# Antibody variants against baculoviral IAP repeat-containing protein 5

Target, baculoviral IAP repeat-containing protein 5 (residues unprefixed): MGAPALPQIWQLYLKNYRIATFKNWPFLEDCACTPERMAEAGFIHCPTENEPDLAQCFFCFKELEGWEPDDNPIEEHRKHSPGCAFLTVKKQMEELTVSEFLKLDRQRAKNKIAKETNNKQKEFEETAKTTRQSIEQLAA

Starting antibody Fv (heavy chain H:, light chain L:, each numbered sequentially): VH: QVQLQESGPGLVKPSQTLSLTCSFSGFSFTTSSIAVGWIRQPSGKGLEWLAHIREQSYPKYNPSLKSRLTISKDTSKNQVSLKITSVTAADTAVYFCARILIRNRYFDSWGQGTLVTVSS VL: DIQMTQSTSSLSASVGDRVTITCRASQSIGGEVNWYQQKPGKAVKLLIYWADELESGVPSRFSGSGSGTDYTLTISSLQQEDFATYFCQQFDERPVTFGQGTKLEIK

The predicted pose of the binder on its target:
Amino acid sequence: MGAPALPQIWQLYLKNYRIATFKNWPFLEDCACTPERMAEAGFIHCPTENEPDLAQCFFCFKELEGWEPDDNPIEEHRKHSPGCAFLTVKKQMEELTVSEFLKLDRQRAKNKIAKETNNKQKEFEETAKTTRQSIEQLAA
Amino acid sequence: QVQLQESGPGLVKPSQTLSLTCSFSGFSFTTSSIAVGWIRQPSGKGLEWLAHIREQSYPKYNPSLKSRLTISKDTSKNQVSLKITSVTAADTAVYFCARILIRNRYFDSWGQGTLVTVSS
Amino acid sequence: DIQMTQSTSSLSASVGDRVTITCRASQSIGGEVNWYQQKPGKAVKLLIYWADELESGVPSRFSGSGSGTDYTLTISSLQQEDFATYFCQQFDERPVTFGQGTKLEIK
Repeated sequence: MGAPALPQIWQLYLKNYRIATFKNWPFLEDCACTPERMAEAGFIHCPTENEPDLAQCFFCFKELEGWEPDDNPIEEHRKHSPGCAFLTVKKQMEELTVSEFLKLDRQRAKNKIAKETNNKQKEFEETAKTTRQSIEQLAA
Repeated sequence: QVQLQESGPGLVKPSQTLSLTCSFSGFSFTTSSIAVGWIRQPSGKGLEWLAHIREQSYPKYNPSLKSRLTISKDTSKNQVSLKITSVTAADTAVYFCARILIRNRYFDSWGQGTLVTVSS
Repeated sequence: DIQMTQSTSSLSASVGDRVTITCRASQSIGGEVNWYQQKPGKAVKLLIYWADELESGVPSRFSGSGSGTDYTLTISSLQQEDFATYFCQQFDERPVTFGQGTKLEIK
């Protein structure tokens, strides 16, 4: 590929980049939730030691785990995140006009900001609890 | 068909380790969408999730209690165990085990609970 | 963590009454709320999942509704066996959290 590279945040709009995120995914053949089917539904693989099958939609950031071989990724995504705008796009990403893409990406950026805000709030709340517990121990 | 039963010591002294066992039947622990977990309820208070474990992953713990909790499994016996170290009176509660449909975080089958009292 | 608040801790009603129990999330959630019934000495029972879906075997007098931050459990005609404590629970984000419970007492 000799063309300028896409920004990393936009690479995930392409299915092949999403497929490449699936590492040690156990459902490769004779399954409904293969990496290709997961990627088609908008998922990327985000494993941890505690959550080895954790998948996240690149667009709405909904996280799902506990996958079974017969799960249909598009149906699961729609059930758990029915408002995800990625699910309503009828065209291939390559067929979008610049205007259509930027409108879609504005929604993704709003989704990301919302998720980051919630994470910071959680971190603040945990720090406050730990600090309070330490103060209570020193006052005893 | 699905049944879970807790067993525990009833009474534990402060600073000791509380050990609980959940015995279950009627479902396969080997299904990736299933977890077994522990929830507790102090008298007159709400429910608090403690930990859960799946067949093929490391355990997940409530961050507030993580340093004192250990959950483990014995799949050959259909058992899941919980240990809580350095107990205090604040750990007095009814302890429940439950089946969790991990995709949707449904606690769809619960045991009847076992009371554990921490007292000198 | 998403906090689930049940503003009413105890509620008294008569058999036949329509009862509504409320639950408020600390942030907007997508309807990922379950409701449970707890009776003394018995296993906790799932009643409603996904805000408004009735669990199998649960009487049709139970219903759920809500969106955003506000969710309700309704019992359309209270029965003697409905004396219990009712909890909401969110599963929008980890960790799951429960409301503090509403105890329903029958007059």

All structures and binding outcomes described here were computed predictions, not measurements.

## Design 1

With H:p.Ser57Gln/L:p.Glu32Thr, the modelled interaction became weaker than at the start. H:Ser57, in CDR-H2, had hydrogen-bonded to the target's Asn50 backbone and rested against Pro52, while L:Glu32, in CDR-L1, had formed a salt bridge with Lys62. The variant could not be placed reliably, so its contacts were unknown, and neither replacement could be blamed alone. The start remained the running best.

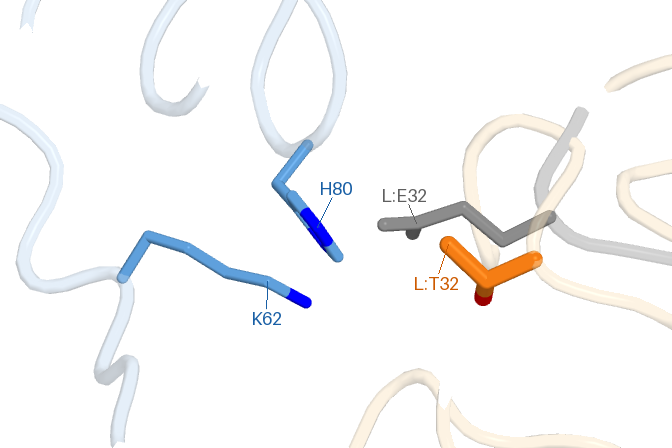
L:p.Glu32Thr is shown near Lys62 and His80, with the old side chain gray, the new one orange and target residues blue. These views use one predicted model apiece and draw its polar contacts as dashes; the description keeps to bonds found in a majority of the models.

## Design 2

H:p.Ser32Gly/H:p.Arg103Gln was far inferior by the score and was dropped. In CDR-H1, H:Ser32 had hydrogen-bonded to Glu68 and the Trp67 backbone. In CDR-H3, H:Arg103 had lain against Leu64, Trp67 and His80, hydrogen-bonded to the Glu65 and Gly66 backbones, and paired with Asp71 and Glu76. No dependable binding geometry emerged. Shorter, neutral glutamine probably suited this acidic site poorly, although the glycine may also have contributed.

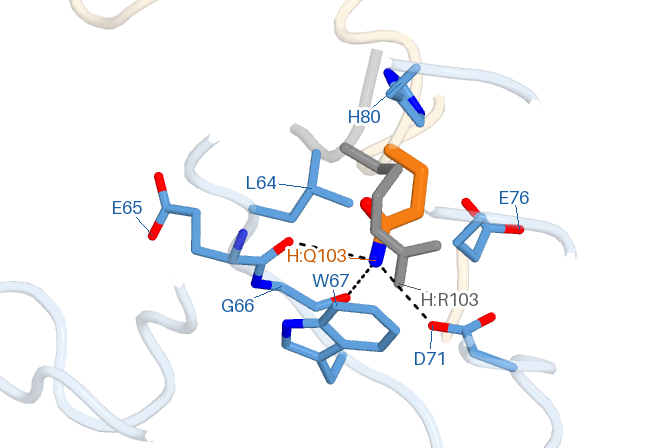
H:p.Arg103Gln is shown among target residues including Trp67, Asp71, Glu76 and His80.

## Design 3

H:p.Ser57Gly/L:p.Glu32Gln strengthened the modelled interaction and became the running best. H:Gly57 gave up serine's hydrogen bond and only grazed Glu49, Asn50 and Pro52, while H:Ser32 lost a hydrogen bond to Glu68. L:Gln32 exchanged the Lys62 salt bridge for hydrogen bonds to Lys62 and the His80 backbone. An amide can both donate and accept hydrogen bonds, which may have outweighed the losses, but this design did not separate the replacements.

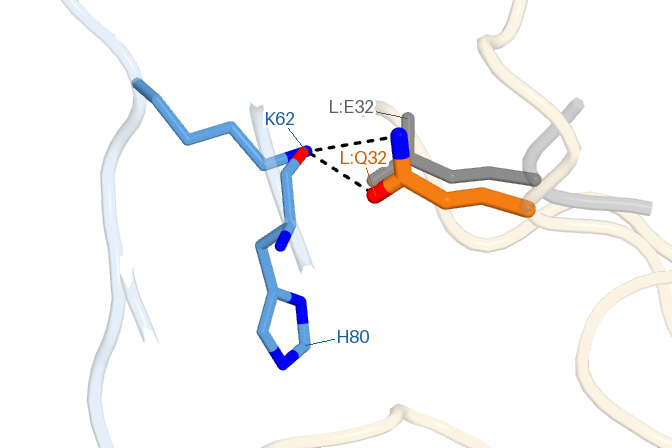
L:p.Glu32Gln is shown beside target Lys62 and His80.

## Design 4

L:p.Gly30Asp/L:p.Asp92Tyr was superior by the score, and both replacements were kept. L:Asp30, in CDR-L1, leaned on Pro82, where glycine had made no lasting contact. L:Tyr92, in CDR-L3, retained a main-chain hydrogen bond to Lys62 but lost aspartate's salt bridge to it. Elsewhere, H:Ser33 met Gly66, H:Pro63 met Glu126, and L:Asp1 paired with Lys129. The broader contact plausibly helped, though either replacement could have been responsible.

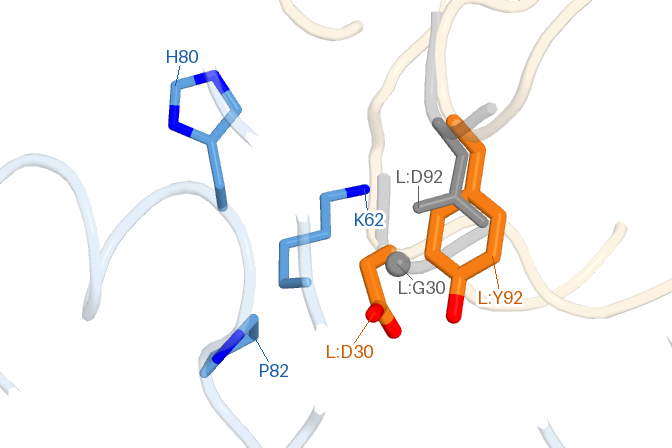
L:p.Gly30Asp/L:p.Asp92Tyr is shown with target Lys62, His80 and Pro82.

## Design 5

After H:p.Tyr106Leu the modelled interaction grew stronger, giving a new running best. Neither side chain at this CDR-H3 position touched the target consistently, and H:Ser32 lost its hydrogen bond to the Trp67 backbone. The contacts did not explain the gain.

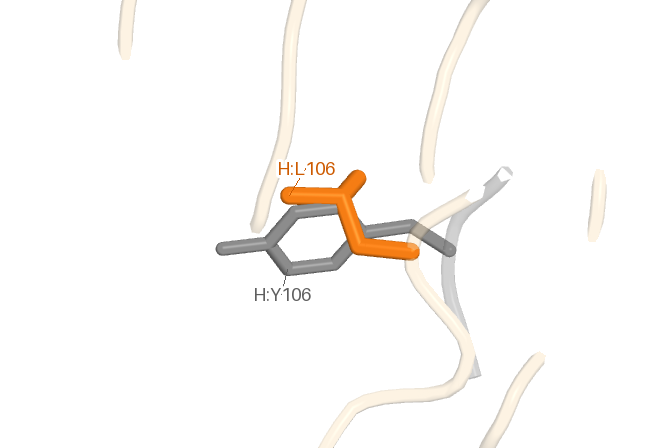
H:p.Tyr106Leu is shown with no target residue near enough to draw.

## Design 6

The reversion L:p.Gln32Glu made the modelled interaction much weaker and was discarded. Glutamate restored the Lys62 salt bridge but lost glutamine's hydrogen bond to the His80 backbone and its packing against that residue. H:Lys60 also stopped packing against Glu51. In this background, a neutral amide linking Lys62 and His80 appeared more valuable than a charge pair with Lys62 alone.

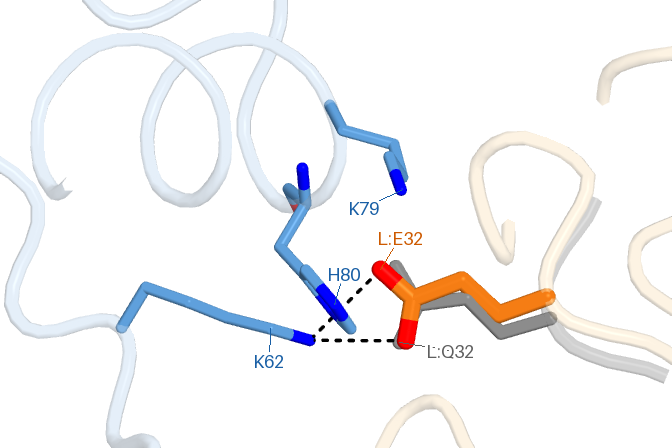
L:p.Gln32Glu is shown near target Lys62, Lys79 and His80.

## Design 7

H:p.Ser32Asp left the modelled interaction essentially unchanged, and the running best stood. By now the serine only brushed Phe27 and Trp67, and aspartate made similarly faint contact with Pro52 and Gly66. Such a peripheral position apparently tolerated the added charge.

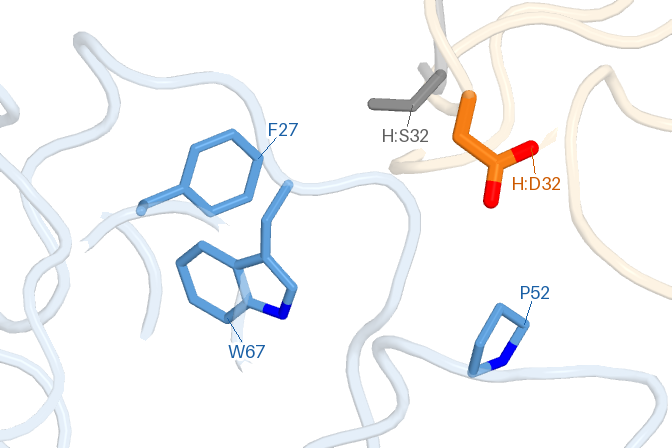
H:p.Ser32Asp is shown with target Phe27, Pro52 and Trp67.

## Design 8

H:p.Ile102Lys/L:p.Arg94Asn proved far inferior by the score and was not kept. H:Ile102, in CDR-H3, had rested on Glu65 and Gly66. Lysine instead lay against Gly66 and Glu68, hydrogen-bonded to the Gly66 backbone and paired with Asp71. In CDR-L3, L:Arg94 had formed salt bridges with Glu51 and Glu63 and a main-chain hydrogen bond to Lys122, whereas asparagine offered only hydrogen bonds to Glu51 and Glu65.

The antibody shifted, gaining some contacts but losing others, including the salt bridge from H:Arg54 to Glu65. Removing a positive charge from the glutamate cluster was a plausible cause, but the lysine could not be excluded.

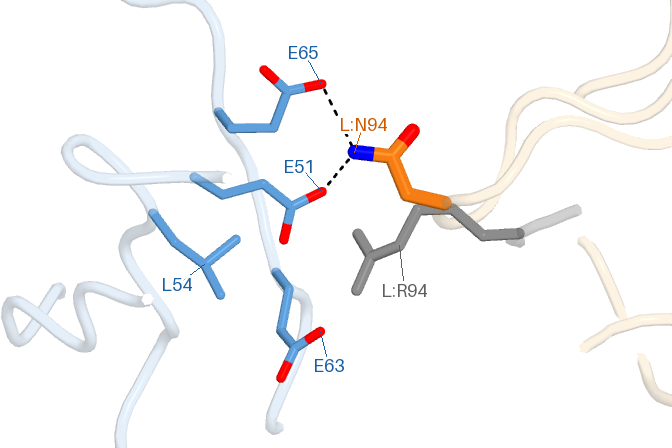
L:p.Arg94Asn is shown with target Glu51, Leu54, Glu63 and Glu65.

## Design 9

With H:p.Ser33Phe/L:p.Tyr92Arg, the modelled interaction weakened greatly, so the running best was retained. In CDR-H1, H:Ser33 had hydrogen-bonded to Glu68, while phenylalanine lay against Pro26, Phe27, Pro52 and Asp53. L:Arg92 lost the main-chain bond to Lys62, and L:Gln32 lost its Lys62 hydrogen bond and His80 packing. Bulk in place of a small hydroxyl, positive charge near Lys62, or both may have been costly.

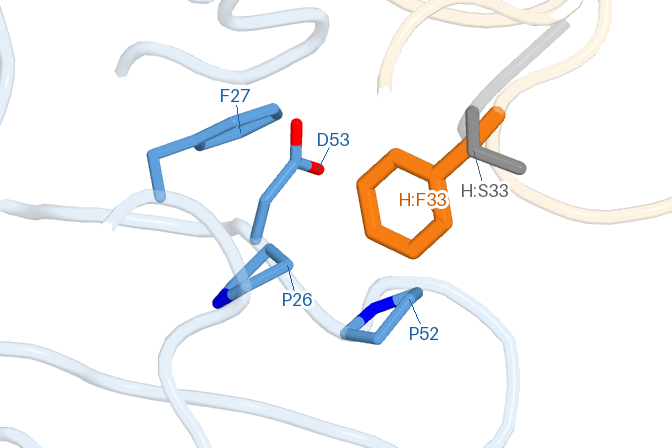
H:p.Ser33Phe is shown near target Pro26, Phe27, Pro52 and Asp53, with the old binder superimposed on the new pose.

## Design 10

H:p.Arg103Tyr was far inferior by the score and was set aside. Arginine had combined packing, backbone hydrogen bonds and salt bridges to Asp71 and Glu76, whereas the variant had no trustworthy placement on the target. This lone replacement suggested that an aromatic ring could not stand in for the long, positively charged side chain.

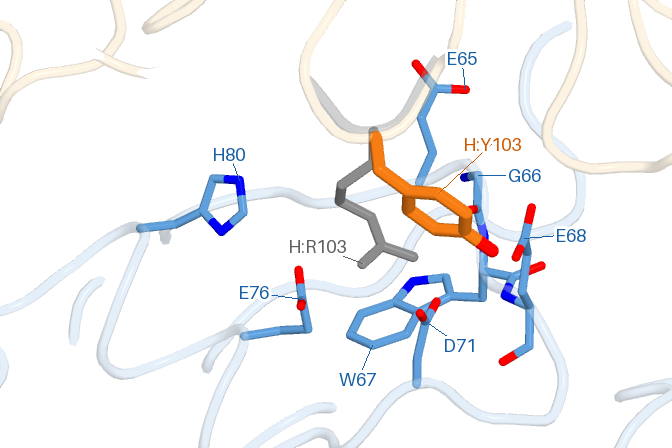
H:p.Arg103Tyr is superimposed on the earlier design's pose, among target residues including Trp67, Asp71, Glu76 and His80.

## Design 11

H:p.Arg105Gln/L:p.Gln32Glu gave a weaker modelled interaction and was not adopted. In CDR-H3, the salt bridge from H:Arg105 to Glu65 dwindled to a glancing contact. L:Glu32 again paired with Lys62 but let go of His80, and L:Asp30 left Pro82. Because the light-chain replacement had been harmful alone, any cost of losing the arginine remained uncertain.

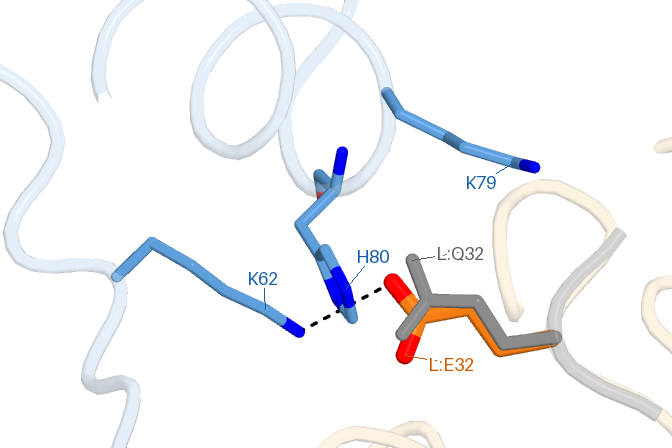
L:p.Gln32Glu is shown beside target Lys62, Lys79 and His80.

## Design 12

H:p.Ser32Asn/L:p.Gln32Glu was inferior by the score, leaving the running best in place. H:Asn32 skimmed Asp53 and Gly66, remaining as marginal as serine, while L:Glu32 again traded the His80 contacts for the Lys62 salt bridge. The glutamate was the likelier cause, although the contacts did not explain why the decline was smaller than in design 6.

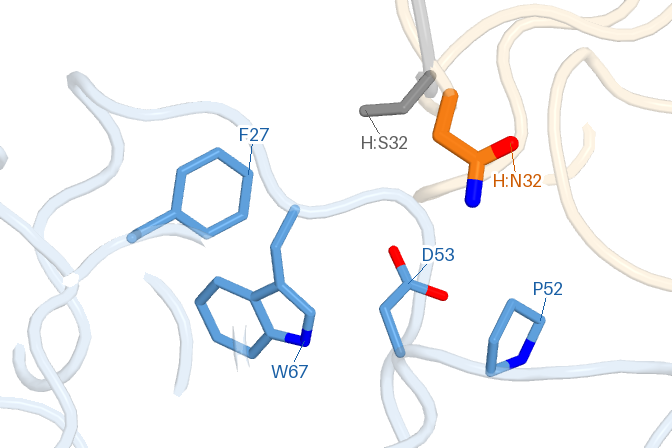
H:p.Ser32Asn is shown with target Phe27, Pro52, Asp53 and Trp67.

## Design 13

H:p.Arg54Gln/L:p.Asp30Gly weakened the modelled interaction and was dropped. H:Arg54, in CDR-H2, had formed salt bridges with Asp53 and Glu65, whereas glutamine scarcely reached Asn50. L:Gly30 lost the Pro82 contact. Among other adjustments, H:Lys60 switched its salt bridge from Glu51 to Glu65. Poorer charge matching was a reasonable explanation, but the lost packing could also have mattered.

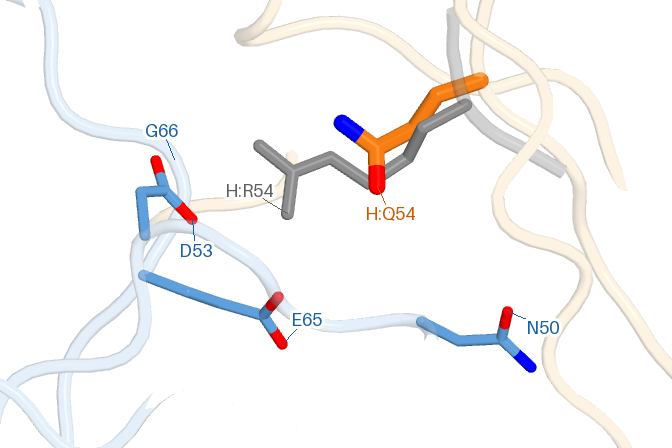
H:p.Arg54Gln is shown near target Asn50, Asp53, Glu65 and Gly66.

## Design 14

H:p.Glu55Pro was superior by the score and became the running best. Neither residue at this CDR-H2 position held a steady contact with the target. Nearby, H:Tyr58 gave up its backbone hydrogen bond and packing with Glu49 and settled against Pro52, while H:Pro59 gained packing against Asn50. Proline may have reshaped the loop, or removing a negative charge near an acidic surface may have helped.

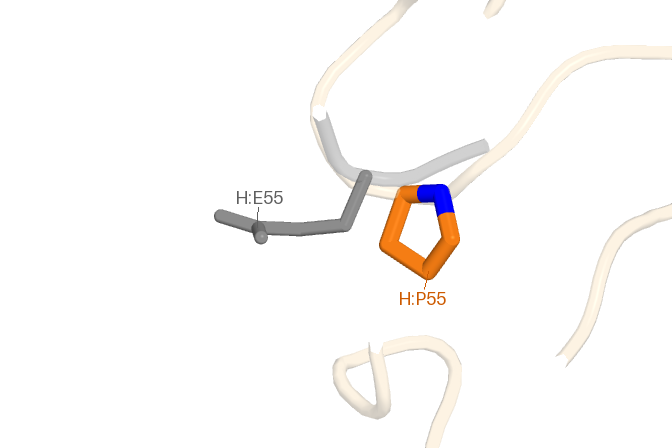
H:p.Glu55Pro is shown with no target residue within drawing distance.

## The overall best and what the predictions favored

Design 14 was the overall best, far superior to the start by the score and with a confidently predicted interface. It carried H:p.Glu55Pro/H:p.Ser57Gly/H:p.Tyr106Leu and L:p.Gly30Asp/L:p.Glu32Gln/L:p.Asp92Tyr.

Final sequence: VH: QVQLQESGPGLVKPSQTLSLTCSFSGFSFTTSSIAVGWIRQPSGKGLEWLAHIRPQGYPKYNPSLKSRLTISKDTSKNQVSLKITSVTAADTAVYFCARILIRNRLFDSWGQGTLVTVSS VL: DIQMTQSTSSLSASVGDRVTITCRASQSIDGQVNWYQQKPGKAVKLLIYWADELESGVPSRFSGSGSGTDYTLTISSLQQEDFATYFCQQFYERPVTFGQGTKLEIK

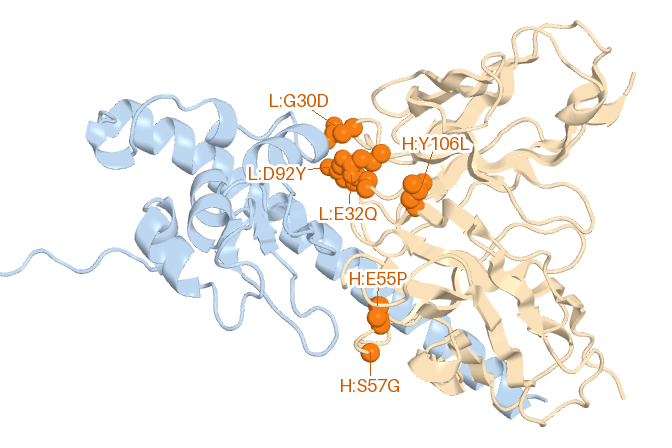
The whole final complex is shown with the target pale blue, the binder pale orange and side chains differing from the start as orange spheres.

The predictions favored long, positive side chains facing the target's acidic residues. The clearest case was H:Arg103, at Asp71 and Glu76. Paired replacements gave less direct support for L:Arg94, at Glu51, Glu63 and Glu65, and for H:Arg54, at Asp53 and Glu65. H:Lys60 and H:Arg105 added further salt bridges.

Between Lys62 and His80, the predictions preferred the neutral amide of L:Gln32. The best design also kept a small hydroxyl, H:Ser33, at Glu68, along with two residues that were never varied: aromatic L:Trp50 against Lys79 and His80, and acidic L:Glu93 at Lys122. Away from direct contact, H:Pro55 and H:Leu106 were favored.

The changes to avoid, as modelled, were removing the arginines at the acidic sites, restoring L:Glu32 for its salt bridge, and combining bulky H:Phe33 with positive L:Arg92.